# A helical minibinder against ribosomal protein uL24

We start from a minibinder of 74 residues: SREEIRRIIELLAELAREGSREYQRDIARELRQRYGGNPEIREAVREMFRVERREEESPEAERIAERLRALIEQ

Its target is the large ribosomal subunit protein uL24 from Ruthia magnifica subsp. Calyptogena magnifica: MKKIKLNDEVIIITGKNKDSTGAVIKVLDSKVLVEGLNLAKKHVRSNPNAGVTGGITEIEVPLAVSNVAIYNSATKKADRVGIRTNKDGIKERFFKSNNEVIV

The structures and outcomes we will discuss come from a structural model, so they are plausible predictions that no experiment has checked.

The binder meets the target with two helices and a loop. On helix 2, Arg21 pairs with the target's Glu58, Arg25 lies against its Gly36 and Leu37, and Arg32 bridges its Glu9 and Glu35. Helix 3 brings in Arg46, Phe49 and Arg50. In the loop, Glu52 pairs with the target's Lys41, and the backbone of Arg53 hydrogen-bonds to its Glu58.

## R46H

Our first swap is R46H, on helix 3, and it is predicted to improve binding. The arginine rests against the target's Ile25 and forms salt bridges with its Glu35 and Glu60, whereas histidine only grazes Glu35. Elsewhere, though, the binder gains hydrogen bonds: Arg25 to the target's Ser20, and Arg50 to its Thr57 and Glu58. Perhaps the shorter side chain lets these residues settle more closely. This design becomes the current lead.

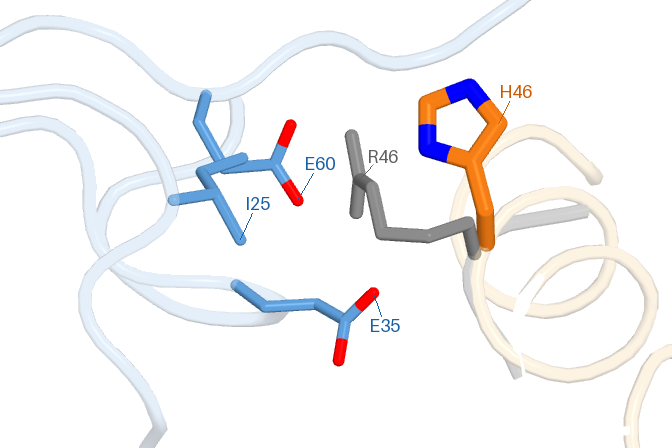
R46H, with the old side chain in gray, the new one in orange and the target's Ile25, Glu35 and Glu60 in blue. The close-ups each come from a single predicted structure, whose polar contacts are dashed; the text follows the consensus of the predictions, so the two can differ.

## E52P

With E52P in the loop, the design ranks far worse than the current lead. Glutamate pairs with the target's Lys41 and leans on its Ile56; with proline, the model cannot place the binder reliably. Proline removes the charge and restricts the backbone, and either could matter. We keep Glu52.

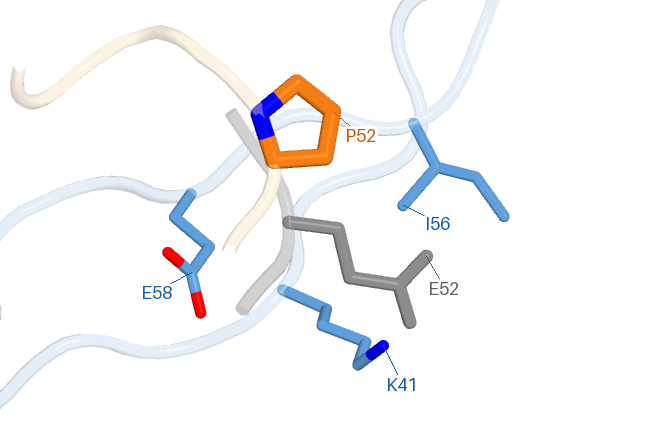
E52P beside the target's Lys41, Ile56 and Glu58.

## F49H

Next comes F49H, on helix 3, and computed binding drops sharply. The phenyl ring covers the target's Glu35 and Gly36, while the histidine design finds no dependable position. Glycine leaves its backbone exposed to a flat ring, and a smaller, more polar ring probably covers it less well. Phe49 stays.

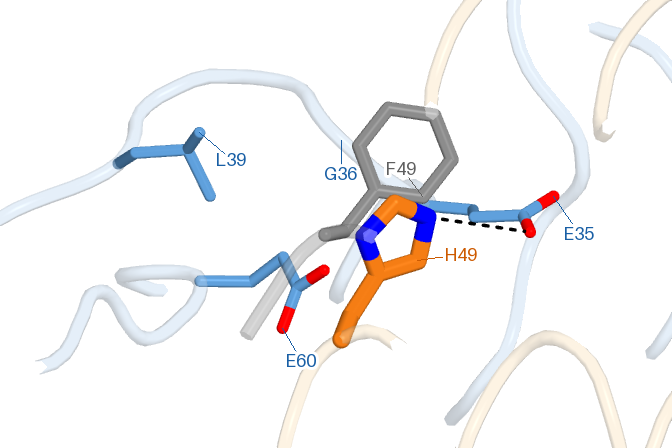
F49H with the target's Glu35, Gly36, Leu39 and Glu60.

## Y23L and V45I

Combining Y23L and V45I gives what is expected to be a stronger binder. Position 23, on helix 2, has no lasting contact with the target either way, and position 45, on helix 3, just brushes the target's Glu35 before and after. These contacts don't explain the gain, and we cannot credit either swap alone. Both join His46 in the current lead.

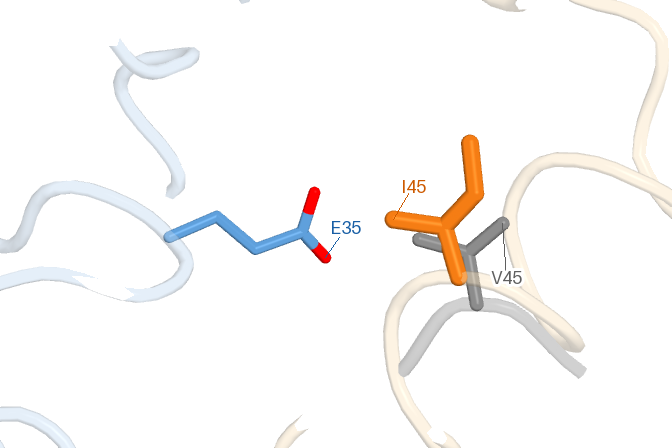
V45I near the target's Glu35.

## V51H

The loop swap V51H is predicted to impair binding. Valine and histidine each make only glancing contact with the target's Glu58, so the interface offers no clear reason. We keep the valine.

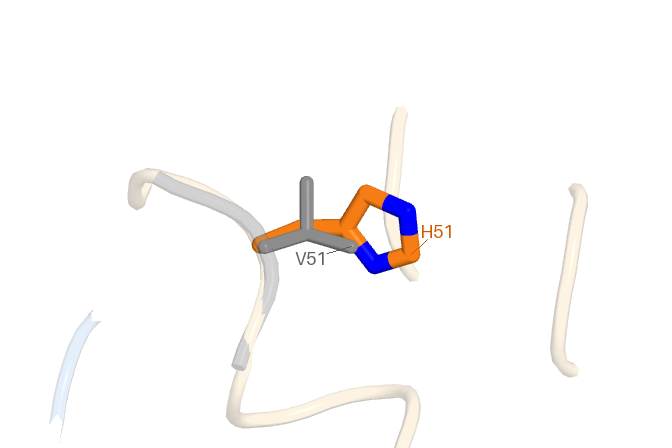
V51H, with no target residue near enough to draw.

## R25Q and R53A

Now we take R25Q with R53A, and the design ranks far worse. The binder's Arg25 hydrogen-bonds to the target's Ser20 and Gly36 backbone. Glutamine bonds to the backbone of Glu35 and Gly36 and still meets Leu37, but loses Ser20. In the binder's loop, position 53 gives up its backbone hydrogen bond to the target's Glu58. This design alone cannot apportion the damage, and the current lead stands.

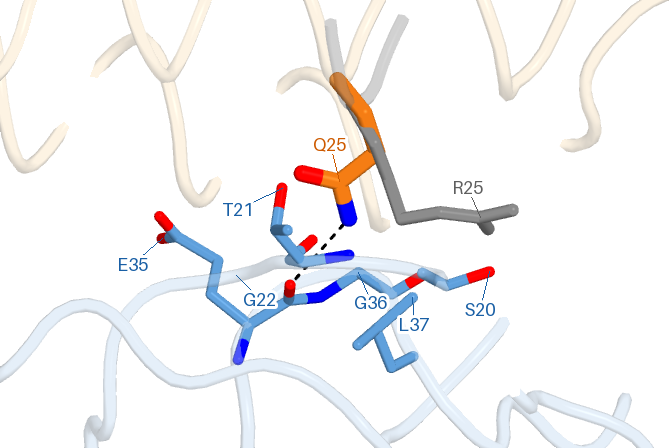
R25Q among the target's Ser20, Thr21, Gly22, Glu35, Gly36 and Leu37.

## F49G and R50Y

Together, F49G and R50Y are expected to make a much weaker binder. Glycine removes the ring that covers the target's Glu35 and Gly36, and it tends to loosen helices. Tyrosine replaces an arginine that hydrogen-bonds with the target's Thr57 and Glu58 and pairs with its Glu60. No reliable complex emerges, and either swap could be responsible. Neither is kept.

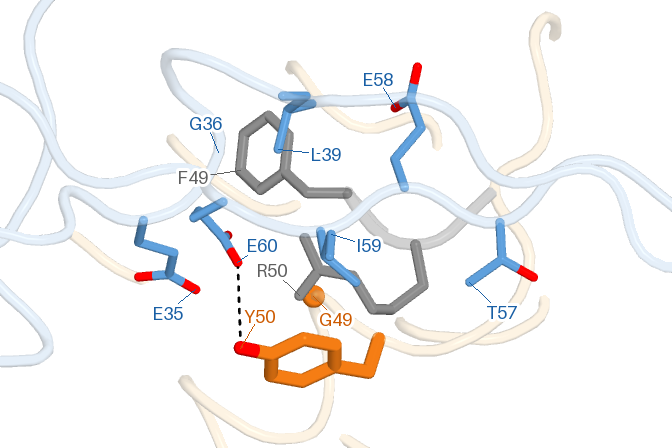
F49G and R50Y with the target's Glu35, Gly36, Leu39 and Thr57 through Glu60.

## R42N

When we make R42N on helix 3, computed binding falls a long way. Arg42 only skims the target's Glu35, yet with asparagine the binder's placement becomes uncertain. So slight a contact doesn't explain this. Lost positive charge near an acidic surface might, as might asparagine's poor fit in helices. The arginine remains.

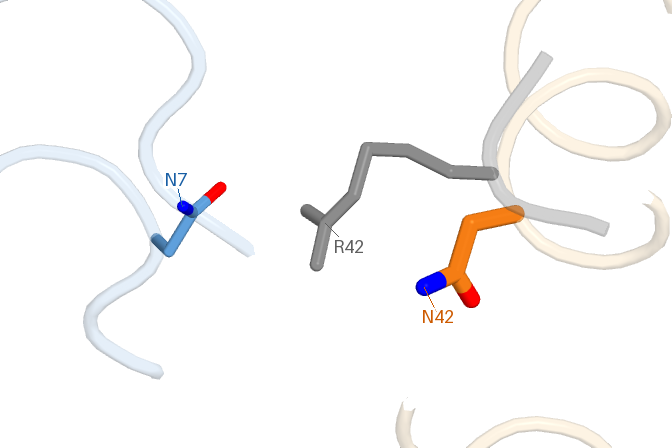
R42N and the target's Asn7.

## R53A

On its own, R53A ranks better than the current lead. The hydrogen bond to the target's Glu58 comes from the binder's backbone, and here alanine preserves it. Elsewhere, the binder's Arg25 settles against the target's Ser20, while Arg50 loses its bond to the target's Thr57. The long side chain at 53 appears dispensable, which points to R25Q as the costly half of the earlier pair. We carry Ala53 forward.

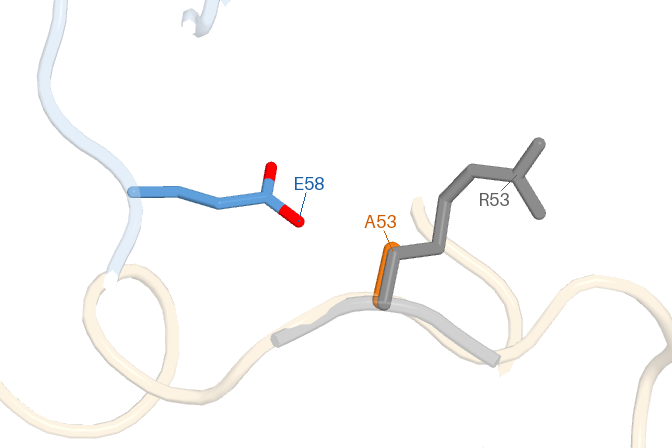
R53A next to the target's Glu58.

## E52W

E52W is predicted to impair binding severely. The glutamate's contacts with the target's Lys41 and Ile56 give way to a complex the model cannot settle on. Tryptophan has no charge to offer the lysine, and its bulk may be hard to accommodate. The current lead is unchanged.

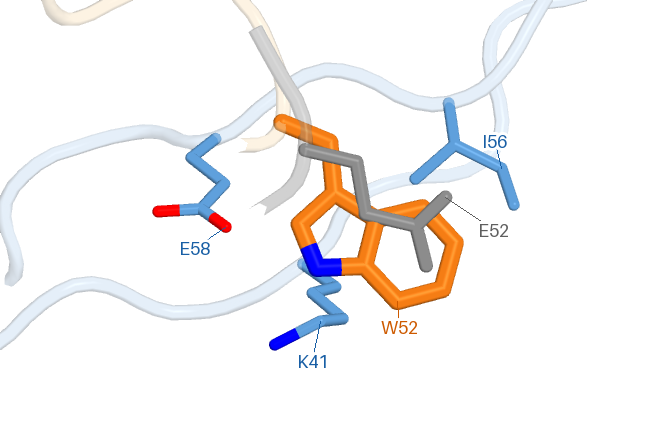
E52W with the target's Lys41, Ile56 and Glu58.

## R25Q and E52P

Pair R25Q with E52P, and computed binding goes down. Glutamine keeps the bond to the target's Gly36 backbone and the contact with its Leu37, but again misses Ser20. Proline rests on the target's Ile56 and Glu58 with no salt bridge to Lys41. The binder's Ala53 loses its hydrogen bond to Glu58, while its Arg50 regains the one to Thr57.

Notice that the setback is milder than in the earlier designs containing either swap, so their effects seem to depend on the surrounding sequence. We keep neither.

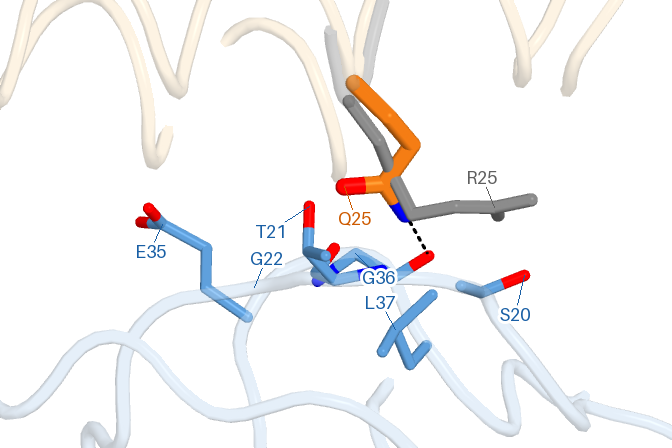
R25Q with the target's Ser20, Thr21, Gly22, Glu35, Gly36 and Leu37.

## R32N and H46K

The design carrying R32N and H46K ranks far worse. The binder's Arg32 forms salt bridges with the target's Glu9 and Glu35 and lies over its Ala23, whereas His46 hardly reaches Glu35. With both replaced, there is no trustworthy arrangement to inspect. Position 32 has more to lose, but the pair cannot establish the cause. We set it aside.

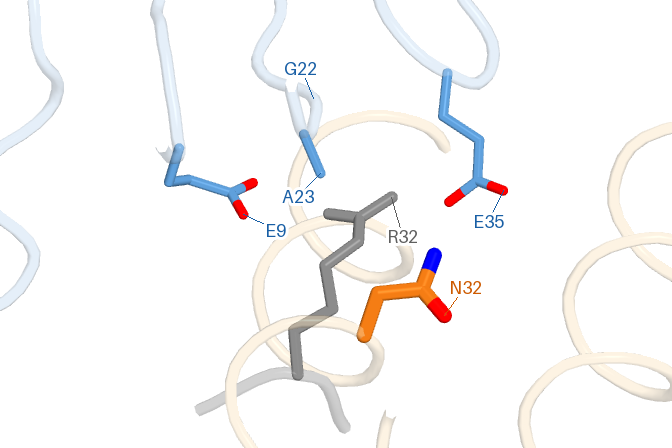
R32N, laid onto the earlier design's pose, with the target's Glu9, Gly22, Ala23 and Glu35.

## R32N

R32N by itself is also expected to give a far weaker binder. Again the model cannot place the design, so this swap is sufficient without H46K. Asparagine is neutral and short, and presumably cannot link the target's Glu9 and Glu35 as arginine does. Arg32 stays.

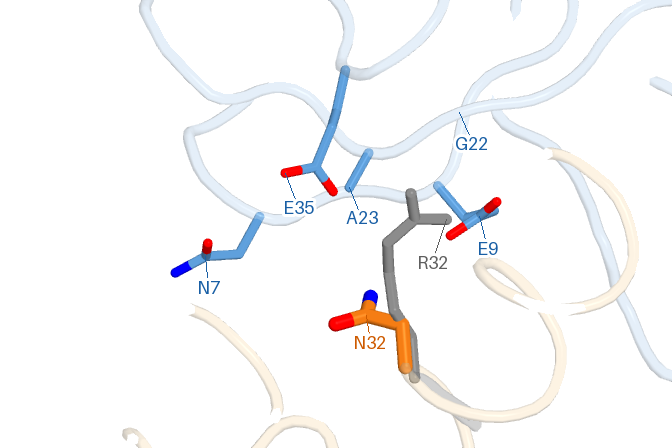
R32N, overlaid on the earlier design's pose, near the target's Asn7, Glu9, Gly22, Ala23 and Glu35.

## R32V

With R32V, computed binding drops steeply, and the binder has no well-defined position. Valine could in principle offer a nonpolar surface to the target's Ala23, but it has nothing for the glutamates. Since polar and nonpolar replacements both fare badly, arginine's charge and reach are probably what count. We stay with the current lead.

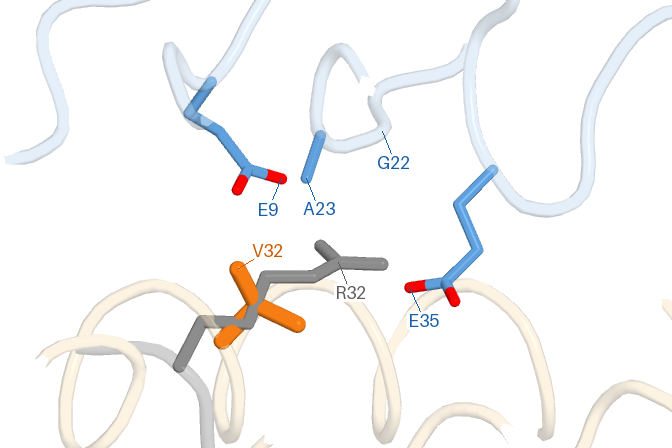
R32V, placed on the earlier design's pose, with the target's Glu9, Gly22, Ala23 and Glu35.

## R25T and F49Y

Making R25T and F49Y together is predicted to impair binding greatly. No convincing complex forms in the model. Threonine may be too short to span the target's Ser20, Gly36 and Leu37, and tyrosine adds a hydroxyl to the ring that lies on its Glu35 and Gly36. We cannot separate the effects, and neither swap goes forward.

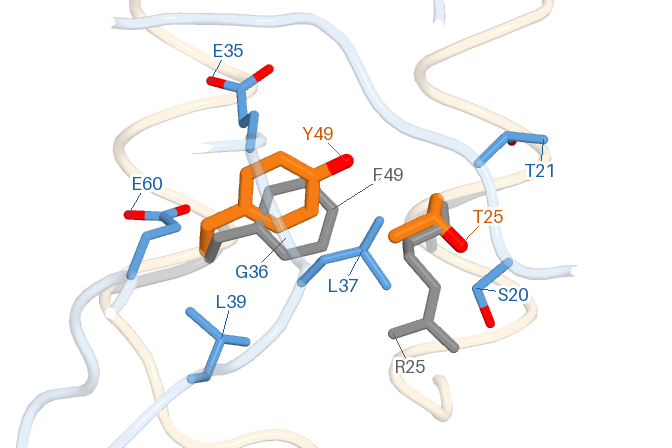
R25T and F49Y, laid onto the earlier design's pose, with the target's Ser20, Thr21, Glu35, Gly36, Leu37, Leu39 and Glu60.

## R29N

R29N, on helix 2, ranks much worse. In the current lead, Arg29 lies against the target's Glu9 and Tyr71 and hydrogen-bonds to its Thr21. With asparagine, the binder's position is unresolved. A long side chain with a polar tip probably serves all these partners in a way a short amide cannot. We retain Arg29.

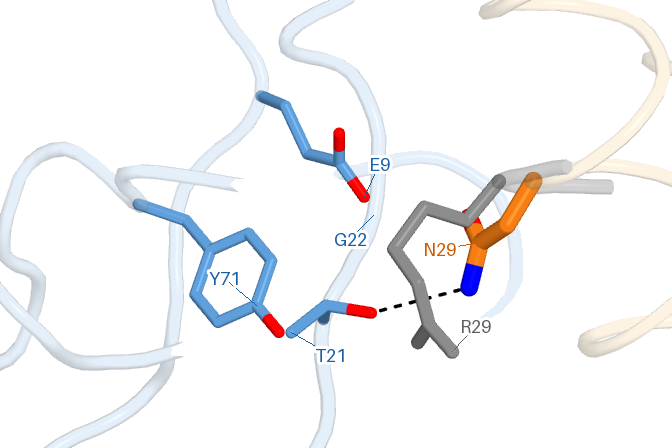
R29N with the target's Glu9, Thr21, Gly22 and Tyr71.

## E52M

For E52M, computed binding goes down by a large margin. Methionine nestles against the target's Lys41, Ile56 and Glu58, but the salt bridge is gone, as is the hydrogen bond from the binder's Ala53 to Glu58. Nonpolar contact seems a poor substitute for the charge pair, and we keep the glutamate.

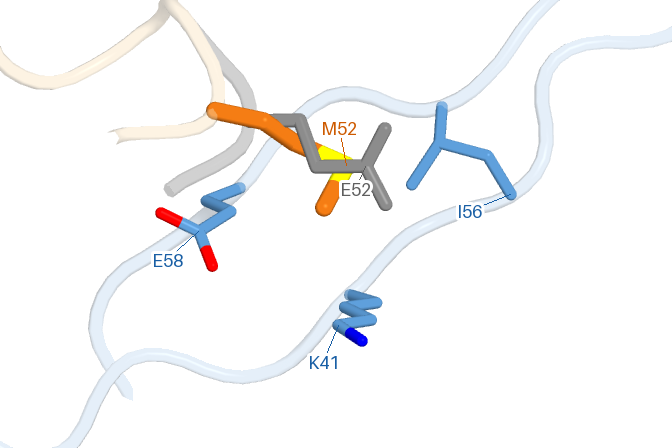
E52M alongside the target's Lys41, Ile56 and Glu58.

## R21H

The R21H design is expected to be a much weaker binder. Histidine still touches the target's Leu39, but arginine's salt bridge with its Glu58 becomes a hydrogen bond. The partners are the same, which suggests that the positive charge matters, histidine being mostly neutral. Arg21 stays.

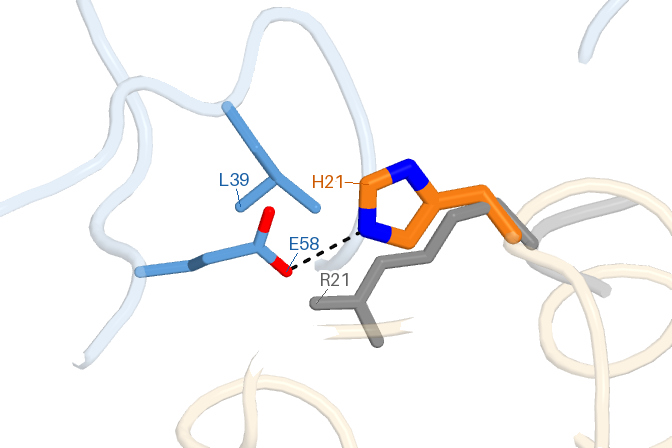
R21H with the target's Leu39 and Glu58.

## Y23L, V45I, R46H and R53A together

The best design overall carries these four swaps and ranks far better than the start, with a confidently predicted interface. Here is its sequence: SREEIRRIIELLAELAREGSRELQRDIARELRQRYGGNPEIREAIHEMFRVEAREEESPEAERIAERLRALIEQ

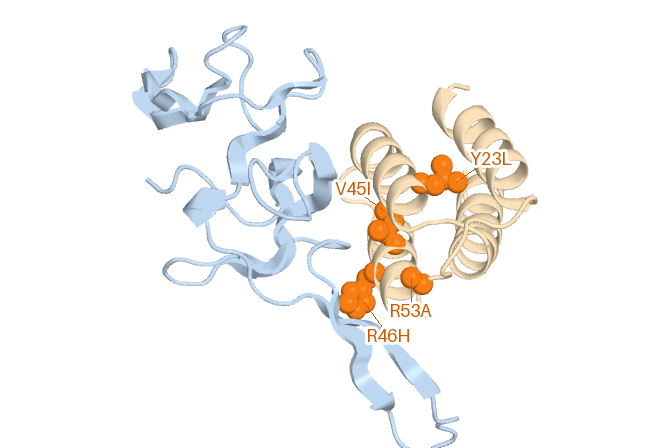
The whole final complex, with the target in pale blue, the binder in pale orange and the side chains that differ from the start as orange spheres.

So what does this target want? The predictions favor a row of arginines along the binder's helix 2, facing a largely acidic surface. Arg21 pairs with the target's Glu58, and Arg32 with its Glu9 and Glu35. Arg25 reaches across its Ser20, Gly36 and Leu37, and Arg29 meets its Glu9, Thr21 and Tyr71.

On helix 3 and the loop, they favor phenylalanine at 49 over the target's Gly36, arginine at 50 along the strand bearing Glu58 and Glu60, and glutamate at 52 opposite Lys41. Histidine at 46 and alanine at 53 are preferred to arginine, so more positive charge is not always better. Leu23 and Ile45 are supported only as a pair.

The predictions argue against shortening or neutralizing those helix 2 arginines, putting a more polar ring at 49, or removing the charge at 52. They also disfavor asparagine at 42 and histidine at 51, reminding us that a position can matter even when it scarcely meets the target.